Mutating an antibody against a YhcH/YjgK/YiaL family protein

The target was a YhcH/YjgK/YiaL family protein from Pseudodesulfovibrio sp., and the binder was an antibody Fv.

Target sequence: MILDILENANRYAHLHPRLATAFAVLGRADLDHLPNGRLELDGDELFAVIMRIQGKSPDEAKLEVHDRYIDLHYVIAGTEEIGWKARTRLNGPPVETADDAAFHDDEPDVTTRLTPGTFAIHFPEDAHRTMVSPSDIHKVVVKIAL

Starting heavy and light chains: VH: EVQLQESGAELMKPGASVKISCKATGYRFTWYYIEWIKQRPGHSLEWIGEIDPFYGIPYYNEKVKGKVTFTADASSNTAYMQLSSLTSEDSAVYYCARFSLQNEYWGQGTTLTVSS VL: DIELTQSPATLSVTPGDSVSLSCRASQSVGSFLHWYQQKSHESPRLLIKYASTLVSGIPSRFSGSGSGTDFTLSINSVETEDFGVYFCQQLYGAHKTFGGGTKLDIK

Backbone model:
């Protein structure tokens, strides 16, 4: 897992050919005005999902893993708690699967708070629990195919 | 081809509840939001809100707060809108739609009639 | 909420006329504005996306212009199949609201 502020994004742009384009989306002047839903940047290889959601309690959220995508999470407004656990430390099979996601009931080993201008990168090895907040969250998730 | 197939027309009494379905075919259901739109006879289109069918997270127009509930069932590729405490103001055609930057698709509409 | 005001409410024309339909937003929506056509007993059909981009399969007699608060749908040489109601829709931010519509009638 990588956690940093958008001003430091260039440190990580070399980790994948499409990551620089992904960070450029987060730098758009109109980012906070984009509608909810899917924004395709390069078909299924690179896309963003804009979300305006009511935050969940920790009990309503589960750790998830992805096989085919790197997740770039970014907070536009509000505060999001992200839980983390190494995938190899997950107990047993997932309790639910949907598309490229597998969900686990495990508790995170670490929790961290993302504030506006903060991003987190999750690789397939990073189990992550998201959308936890006492308040509303405005966020972007950029999906980068492996 | 992408298709959104809505449930059939409903005739309901005031105070009842109704659940309208929208079955999606021809695309990855969990990858796109489902929009819900109301149109009363002789009136404009009214955006009711949307649901992220992957996480099951709805977003509502404030004007319908407490009136509608959106759900999604990824196993059946079906989105649902439930309307509660029906009044004559709820008599309308209800569309489901899939909007994206590239394309948009509409269901055929579900006519709801609420009569006393 | 962003309100969209369409004018005129009704426009009566003869086939072959050229027309312009107005949509005004209560605050700037940038270019996040779509135009739809709806015929009786049919679902809406997208004509113009993002103020000015013609949707594939829509006749070139349709065009859109404007940005910010003032938008125009133009139909060059109206055909009989063009009669119906036209809606604008804004997609700026959280809501995806529609205007009141303009009815295009035969004179």
């Amino acid at each position: 897992m990588i956690l940093d502020i958008l001003e430091n994004a260039n440190r990580y742009a070399h980790l994948h050919p499409r990551l620089a384009t992904a960070f450029a989306v987060l730098g758009r002047a109109d980012l906070d005005h984009l509608p909810n839903g899917r924004l395709e940047l390069d078909g299924d290889e690179l896309f963003a999902v804009i979300m305006r959601i009511q935050g969940k309690s920790p009990d309503e959220a589960k750790l998830e893993v992805h096989d085919r995508y790197i997740d770039l999470h970014y907070v536009i407004a509000g505060t999001e708690e992200i839980g983390w656990k190494a995938r190899t430390r997950l107990n047993g099979p997932p309790v639910e699967t949907a598309d490229d996601a597998a969900f686990h009931d495990d508790e995170p080993d670490v929790t961290t708070r993302l504030t506006p201008g903060t991003f987190a990168i999750h690789f397939p090895e990073d189990a992550h629990r998201t959308m936890v907040s006492p308040s509303d969250i405005h966020k972007v998730v950029v999906k980068i195919a492996l | 081809e992408v298709q959104l197939q809505e449930s059939g027309a409903e005739l309901m009494k005031p105070g009842a509840s109704v659940k309208i379905s929208c079955k999606a075919t021809g695309y990855r259901f969990t990858w796109y939001y489902i929009e819900w739109i109301k149109q009363r006879p002789g009136h404009s289109l009214e955006w009711i809100g949307e649901i992220d069918p992957f996480y099951g997270i709805p977003y509502y127009n404030e004007k319908v707060k407490g009136k509608v509930t959106f759900t999604a069932d990824a196993s059946s590729n079906t989105a649902y809108m439930q309307l509660s405490s029906l009044t004559s103001e709820d008599s309308a055609v209800y569309y489901c739609a899939r909007f994206s930057l590239q394309n948009e698709y509409w269901g055929q509409g579900t006519t709801l009639t609420v009569s006393s | 909420d962003i309100e969209l005001t369409q004018s005129p409410a009704t426009l009566s024309v003869t086939p072959g006329d050229s027309v312009s339909l107005s949509c005004r937003a209560s605050q700037s929506v940038g270019s996040f504005l779509h135009w739809y056509q709806q015929k009786s007993h049919e679902s809406p059909r997208l004509l113009i996306k993002y103020a000015s981009t013609l949707v594939s399969g829509i006749p070139s007699r349709f065009s859109g212009s404007g940005s910010g608060t003032d938008f125009t749908l133009s139909i060059n040489s109206v055909e009989t199949e063009d009669f119906g109601v036209y809606f604008c829709q804004q997609l700026y931010g959280a809501h995806k609201t529609f205007g009141g519509g303009t009815k295009l009638d035969i004179k």

The site centered on target residues H33 to E40, a loop running into a strand, along with nearby nonpolar side chains such as F47 and M51 and the acidic D99. All structures and effects on binding were computed, not measured.

Antibody residues are marked heavy or light and numbered sequentially along each chain; all others belong to the target. Each trial was compared with the template, the best design up to that point.

Trial 1. Heavy E50→R + heavy I57→V was predicted to destabilize the complex severely. Heavy E50 had hydrogen-bonded to N36, and heavy I57 had rested against I53 and M131. The mutations reversed a charge and trimmed a hydrophobic side chain, but no reliable binding arrangement emerged to show which mattered.

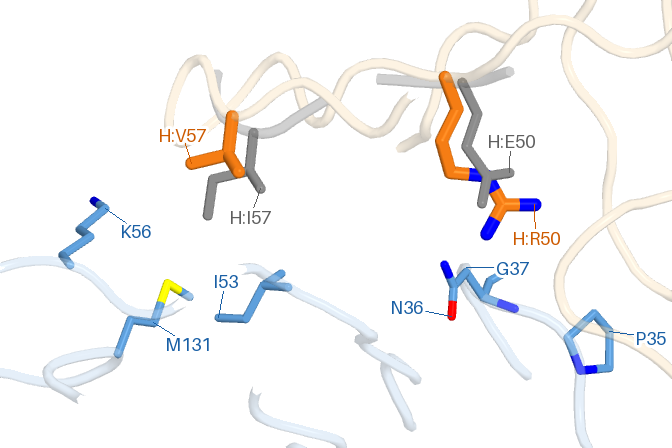
Heavy E50→R + heavy I57→V overlaid on the template's pose near N36, I53 and M131, with old side chains gray, new ones orange and target residues blue. Throughout, dashed lines are the polar contacts of just the one model drawn; the description keeps to bonds found in a majority of the models.

Trial 2. Heavy Y32→E + heavy F54→W + heavy Q102→Y was computed to be highly unfavorable, and the antibody bound differently in the model. Heavy Y32 had lain against R38 and hydrogen-bonded to E40; glutamate hardly reached R38 and may have been repelled by E40. The larger heavy W54 traded A101 and F103 for R38, F47 and a hydrogen bond to the D99 backbone. Heavy Y102 lost glutamine's contact with E40.

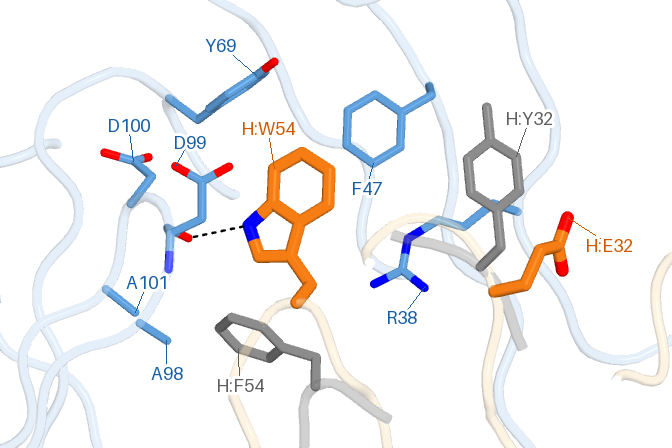
Heavy Y32→E + heavy F54→W, shown with R38, F47, D99 and A101.

Trial 3. Heavy T30→G + heavy Y33→R + heavy F54→I was predicted to be strongly deleterious. Glycine removed the hydroxyl of heavy T30, a hydrogen-bond partner of D99, while the other mutations removed rings lying against N36 and G37 (heavy Y33) and A101 and F103 (heavy F54). The variant could not be placed with confidence.

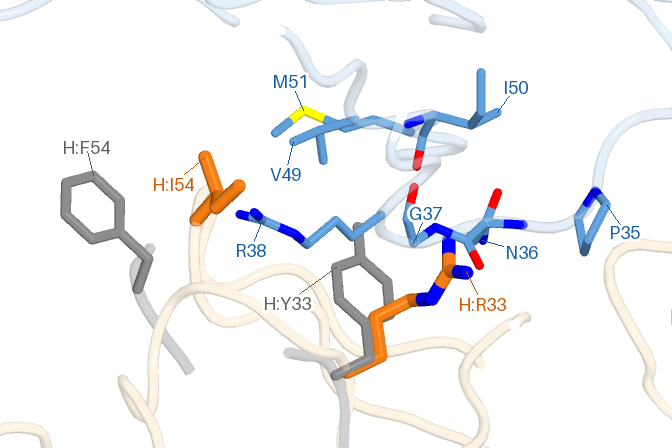
Heavy Y33→R + heavy F54→I overlaid on the template's pose near N36, G37 and R38.

Trial 4. Light S31→T + light L91→R was predicted to stabilize the complex, and the variant became the template. Light position 31 had no consistent target contact before or after, and light R91 lay against P35 as leucine had. Elsewhere, heavy F99, S100 and L101 gained contacts with P35, R38 and L34, respectively. Heavy Y55 stopped packing against E64, and hydrogen bonds from heavy T30 to D99 and light K96 to the N36 backbone disappeared. The benefit may have come indirectly, from a better-seated heavy CDR3.

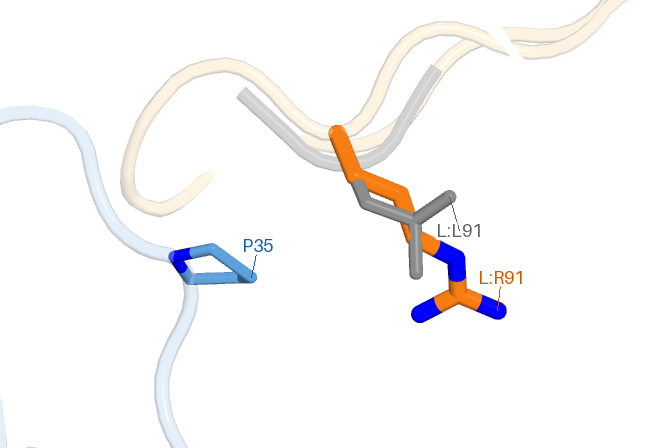
Light L91→R beside P35.

Trial 5. Heavy W31→M + heavy Y33→D was computed to be very unfavorable, with no dependable pose. Heavy W31 had touched R38, D44, F47 and D99 and hydrogen-bonded to D99. Methionine offers neither that broad ring nor its NH donor, and the ring of heavy Y33 over N36 and G37 vanished at the same time.

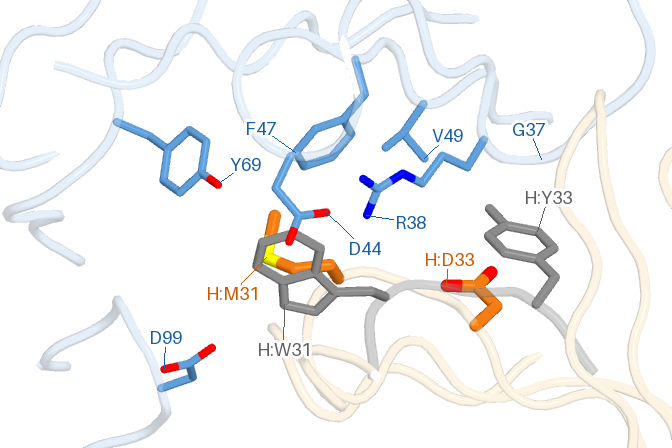
Heavy W31→M + heavy Y33→D, shown with G37, R38, F47 and D99.

Trial 6. Heavy Y33→F + light F32→I + light R91→Y was predicted to destabilize the complex greatly, and the pose changed. Heavy F33 kept tyrosine's contacts with N36 and G37. Light Y91 retained P35 and added hydrogen bonds with R52 and the N36 backbone. However, light F32 had covered D30, H33, L34 and P35, whereas isoleucine reached only H33, a loss that may have outweighed the new bonds.

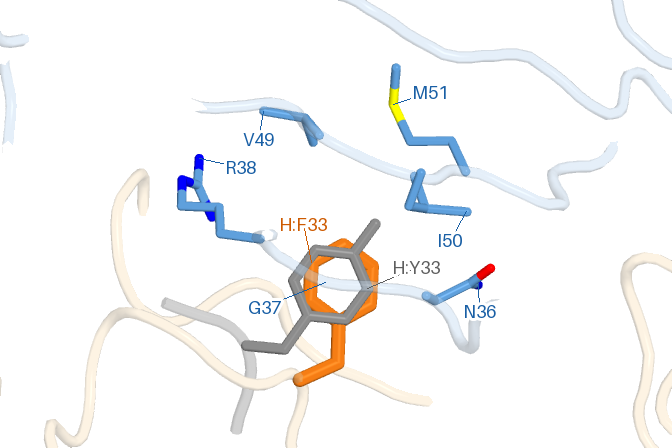
Heavy Y33→F near N36 and G37.

Trial 7. Heavy Y33→D + heavy N103→D was predicted to be highly deleterious. It replaced the ring over N36 and G37 and added another negative charge at heavy position 103, which had no lasting target contact. The modelled placement was too uncertain to separate their effects.

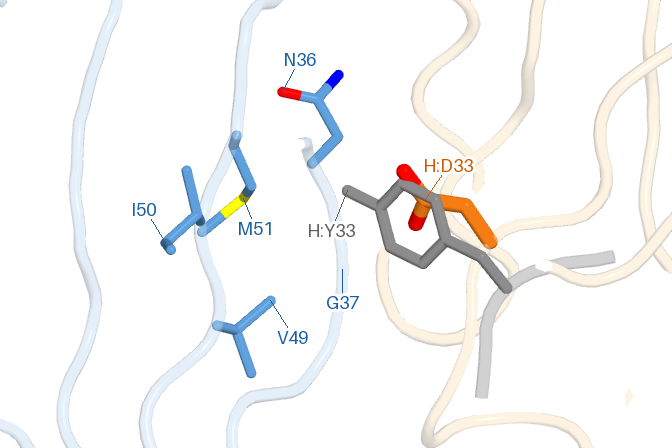
Heavy Y33→D, shown with N36, G37 and V49.

Trial 8. Heavy F54→I + heavy Q102→H was computed to be strongly unfavorable and gave no trustworthy pose. Heavy F54 had nestled against A98, A101 and F103, while heavy Q102 had touched L39 and E40 and hydrogen-bonded to the E40 backbone. Branched isoleucine and the stiffer histidine may not have reproduced those fits.

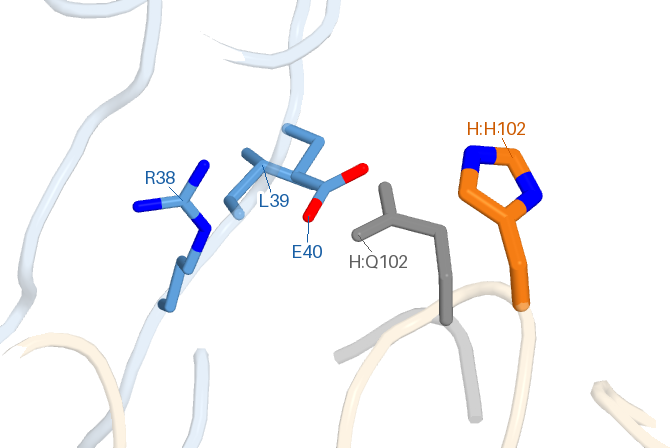
Heavy Q102→H overlaid on the template's pose beside R38, L39 and E40.

Trial 9. Heavy W31→V + heavy Y32→Q was predicted to be deleterious, and the antibody shifted. Heavy V31 made a backbone hydrogen bond with R38 in place of tryptophan's broad contacts and bond to D99. Heavy Q32 touched P35 instead of R38 and E40. These aromatic neighbors probably helped fix the antibody's orientation.

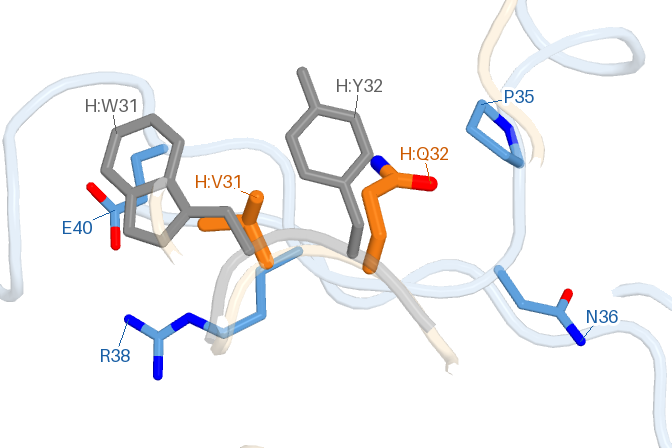
Heavy W31→V + heavy Y32→Q near P35, R38 and E40, with the template overlaid on the new pose.

Trial 10. Heavy S100→D + light F32→Y + light Y92→A was predicted to destabilize the complex substantially, leaving its geometry uncertain. Alanine removed the packing and hydrogen bond of light Y92 with H33, and light Y32 added a hydroxyl to the ring covering D30 and H33 to P35. Heavy S100 had touched R38, so aspartate might have offered a complementary charge, but any such gain was insufficient.

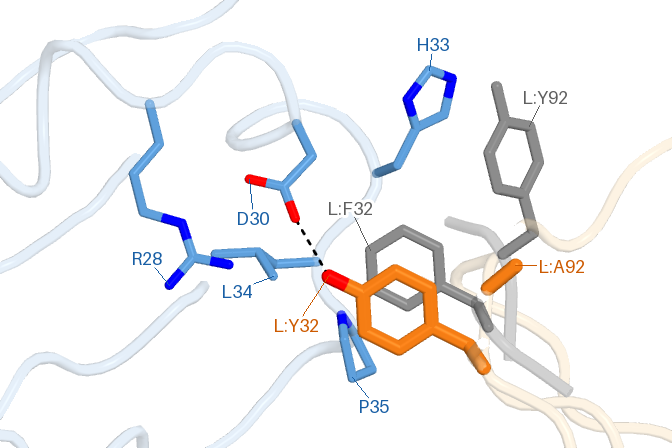
Light F32→Y + light Y92→A near D30, H33, L34 and P35.

Trial 11. Heavy F54→M + heavy F99→L + light G93→L was computed to be very unfavorable, without a credible binding mode. Rings were lost against A98, A101 and F103 (heavy F54) and P35 (heavy F99). Light G93 had made a backbone hydrogen bond with H33, a close approach that leucine may have obstructed.

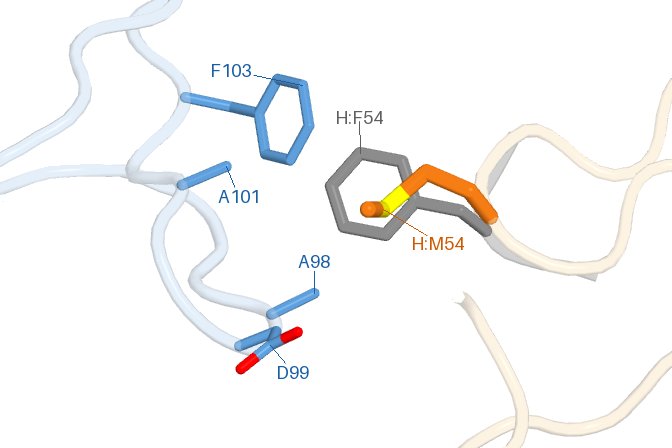
Heavy F54→M overlaid on the template's pose near A98, A101 and F103.

Trial 12. Heavy Y33→D + heavy D52→F + heavy F99→Y was predicted to be beneficial and was carried forward. Heavy D33 exchanged tyrosine's packing for a hydrogen bond to the G37 backbone. Heavy D52 had only grazed M51, whereas phenylalanine packed against the nonpolar V49. Heavy Y99 kept P35 and added G37. Heavy R28 gained a salt bridge with D99 and a hydrogen bond to Y69, and heavy T30 recovered its bond to D99, although heavy W31 lost packing against R38, D44 and D99. Since heavy D33 also appeared in trials 5 and 7, its value probably depended on its neighbors; perhaps the new ring at heavy position 52 compensated for the lost tyrosine.

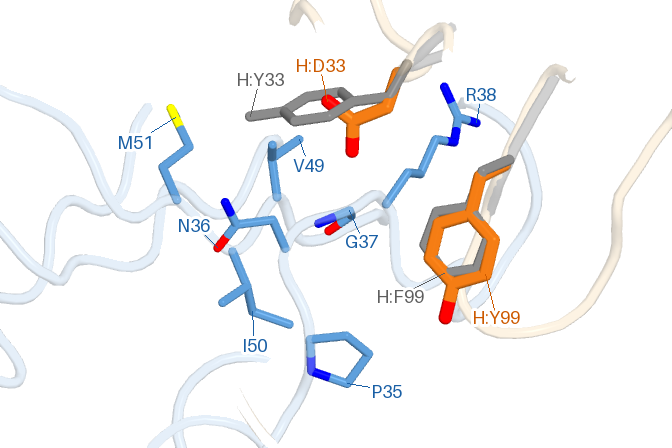
Heavy Y33→D + heavy F99→Y near P35, G37 and V49.

Trial 13. Heavy R28→V + heavy W31→Q + heavy L101→T was predicted to be strongly deleterious. Heavy V28 merely touched D99, losing arginine's salt bridges with D44 and D99 and its bond to Y69. Heavy Q31 kept F47 and hydrogen-bonded to R38 and Y69, but gave up V49, K143 and D99. Heavy T101 retained L39 and the backbone bond with R38, but lost leucine's contacts with L34, P35, G37 and I50. It gained a bond to the E40 backbone as heavy Q102 lost one. The new polar contacts apparently could not replace the lost packing and charge pairing.

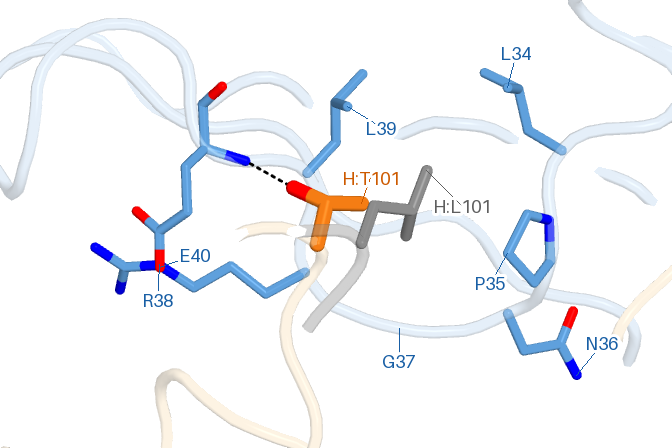
Heavy L101→T, shown with L34, P35, R38, L39 and E40.

Trial 14. Heavy P58→T + light K96→A was computed to be favorable and became the template. Light K96 had only brushed N36, and neither heavy P58 nor either new residue held a target contact. Nearby, heavy I57 gained M51, and heavy Y59 gained N36 and a hydrogen bond to the R52 backbone, while heavy E50 lost N36 and heavy F54 lost F103. Removing proline's constraint or lysine's bulk may have let heavy CDR2 resettle.

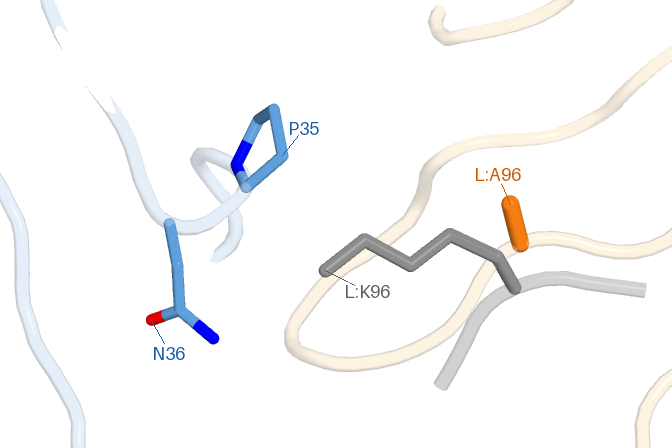
Light K96→A near P35 and N36.

The best design combined the mutations of trials 4, 12 and 14. It had a confidently modelled interface and was predicted to be far more favorable than the start.

Final heavy and light chains: VH: EVQLQESGAELMKPGASVKISCKATGYRFTWYDIEWIKQRPGHSLEWIGEIFPFYGITYYNEKVKGKVTFTADASSNTAYMQLSSLTSEDSAVYYCARYSLQNEYWGQGTTLTVSS VL: DIELTQSPATLSVTPGDSVSLSCRASQSVGTFLHWYQQKSHESPRLLIKYASTLVSGIPSRFSGSGSGTDFTLSINSVETEDFGVYFCQQRYGAHATFGGGTKLDIK

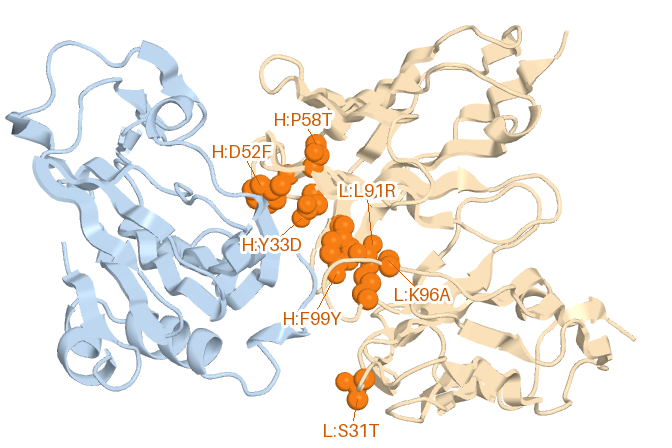
The final complex, with the target pale blue, the antibody pale orange and mutated side chains as orange spheres.

The predictions favored close coverage of the target from H33 to E40: aromatic light F32 and Y92 around H33, small light G93 against its backbone, hydrophobic heavy L101 along L34 to L39, and hydrogen-bonding heavy Y32 and Q102 at R38 and E40. The acidic D44 and D99 suited positive heavy R28, with heavy T30 and W31 donating further bonds to D99. Large nonpolar or aromatic side chains suited the remaining surface: heavy W31 and F52 at V49, heavy F54 at A101, heavy Y55 and I57 at M51, and heavy Y59 at R52.

The predictions argued against combinations that replaced heavy W31, Y32 or F54 or light F32, or that traded broad packing for scattered hydrogen bonds. They left room for change at weakly engaged positions and at heavy positions 33 and 99 and light position 91, given suitable neighbors. Because every trial combined mutations, these preferences remain inferences.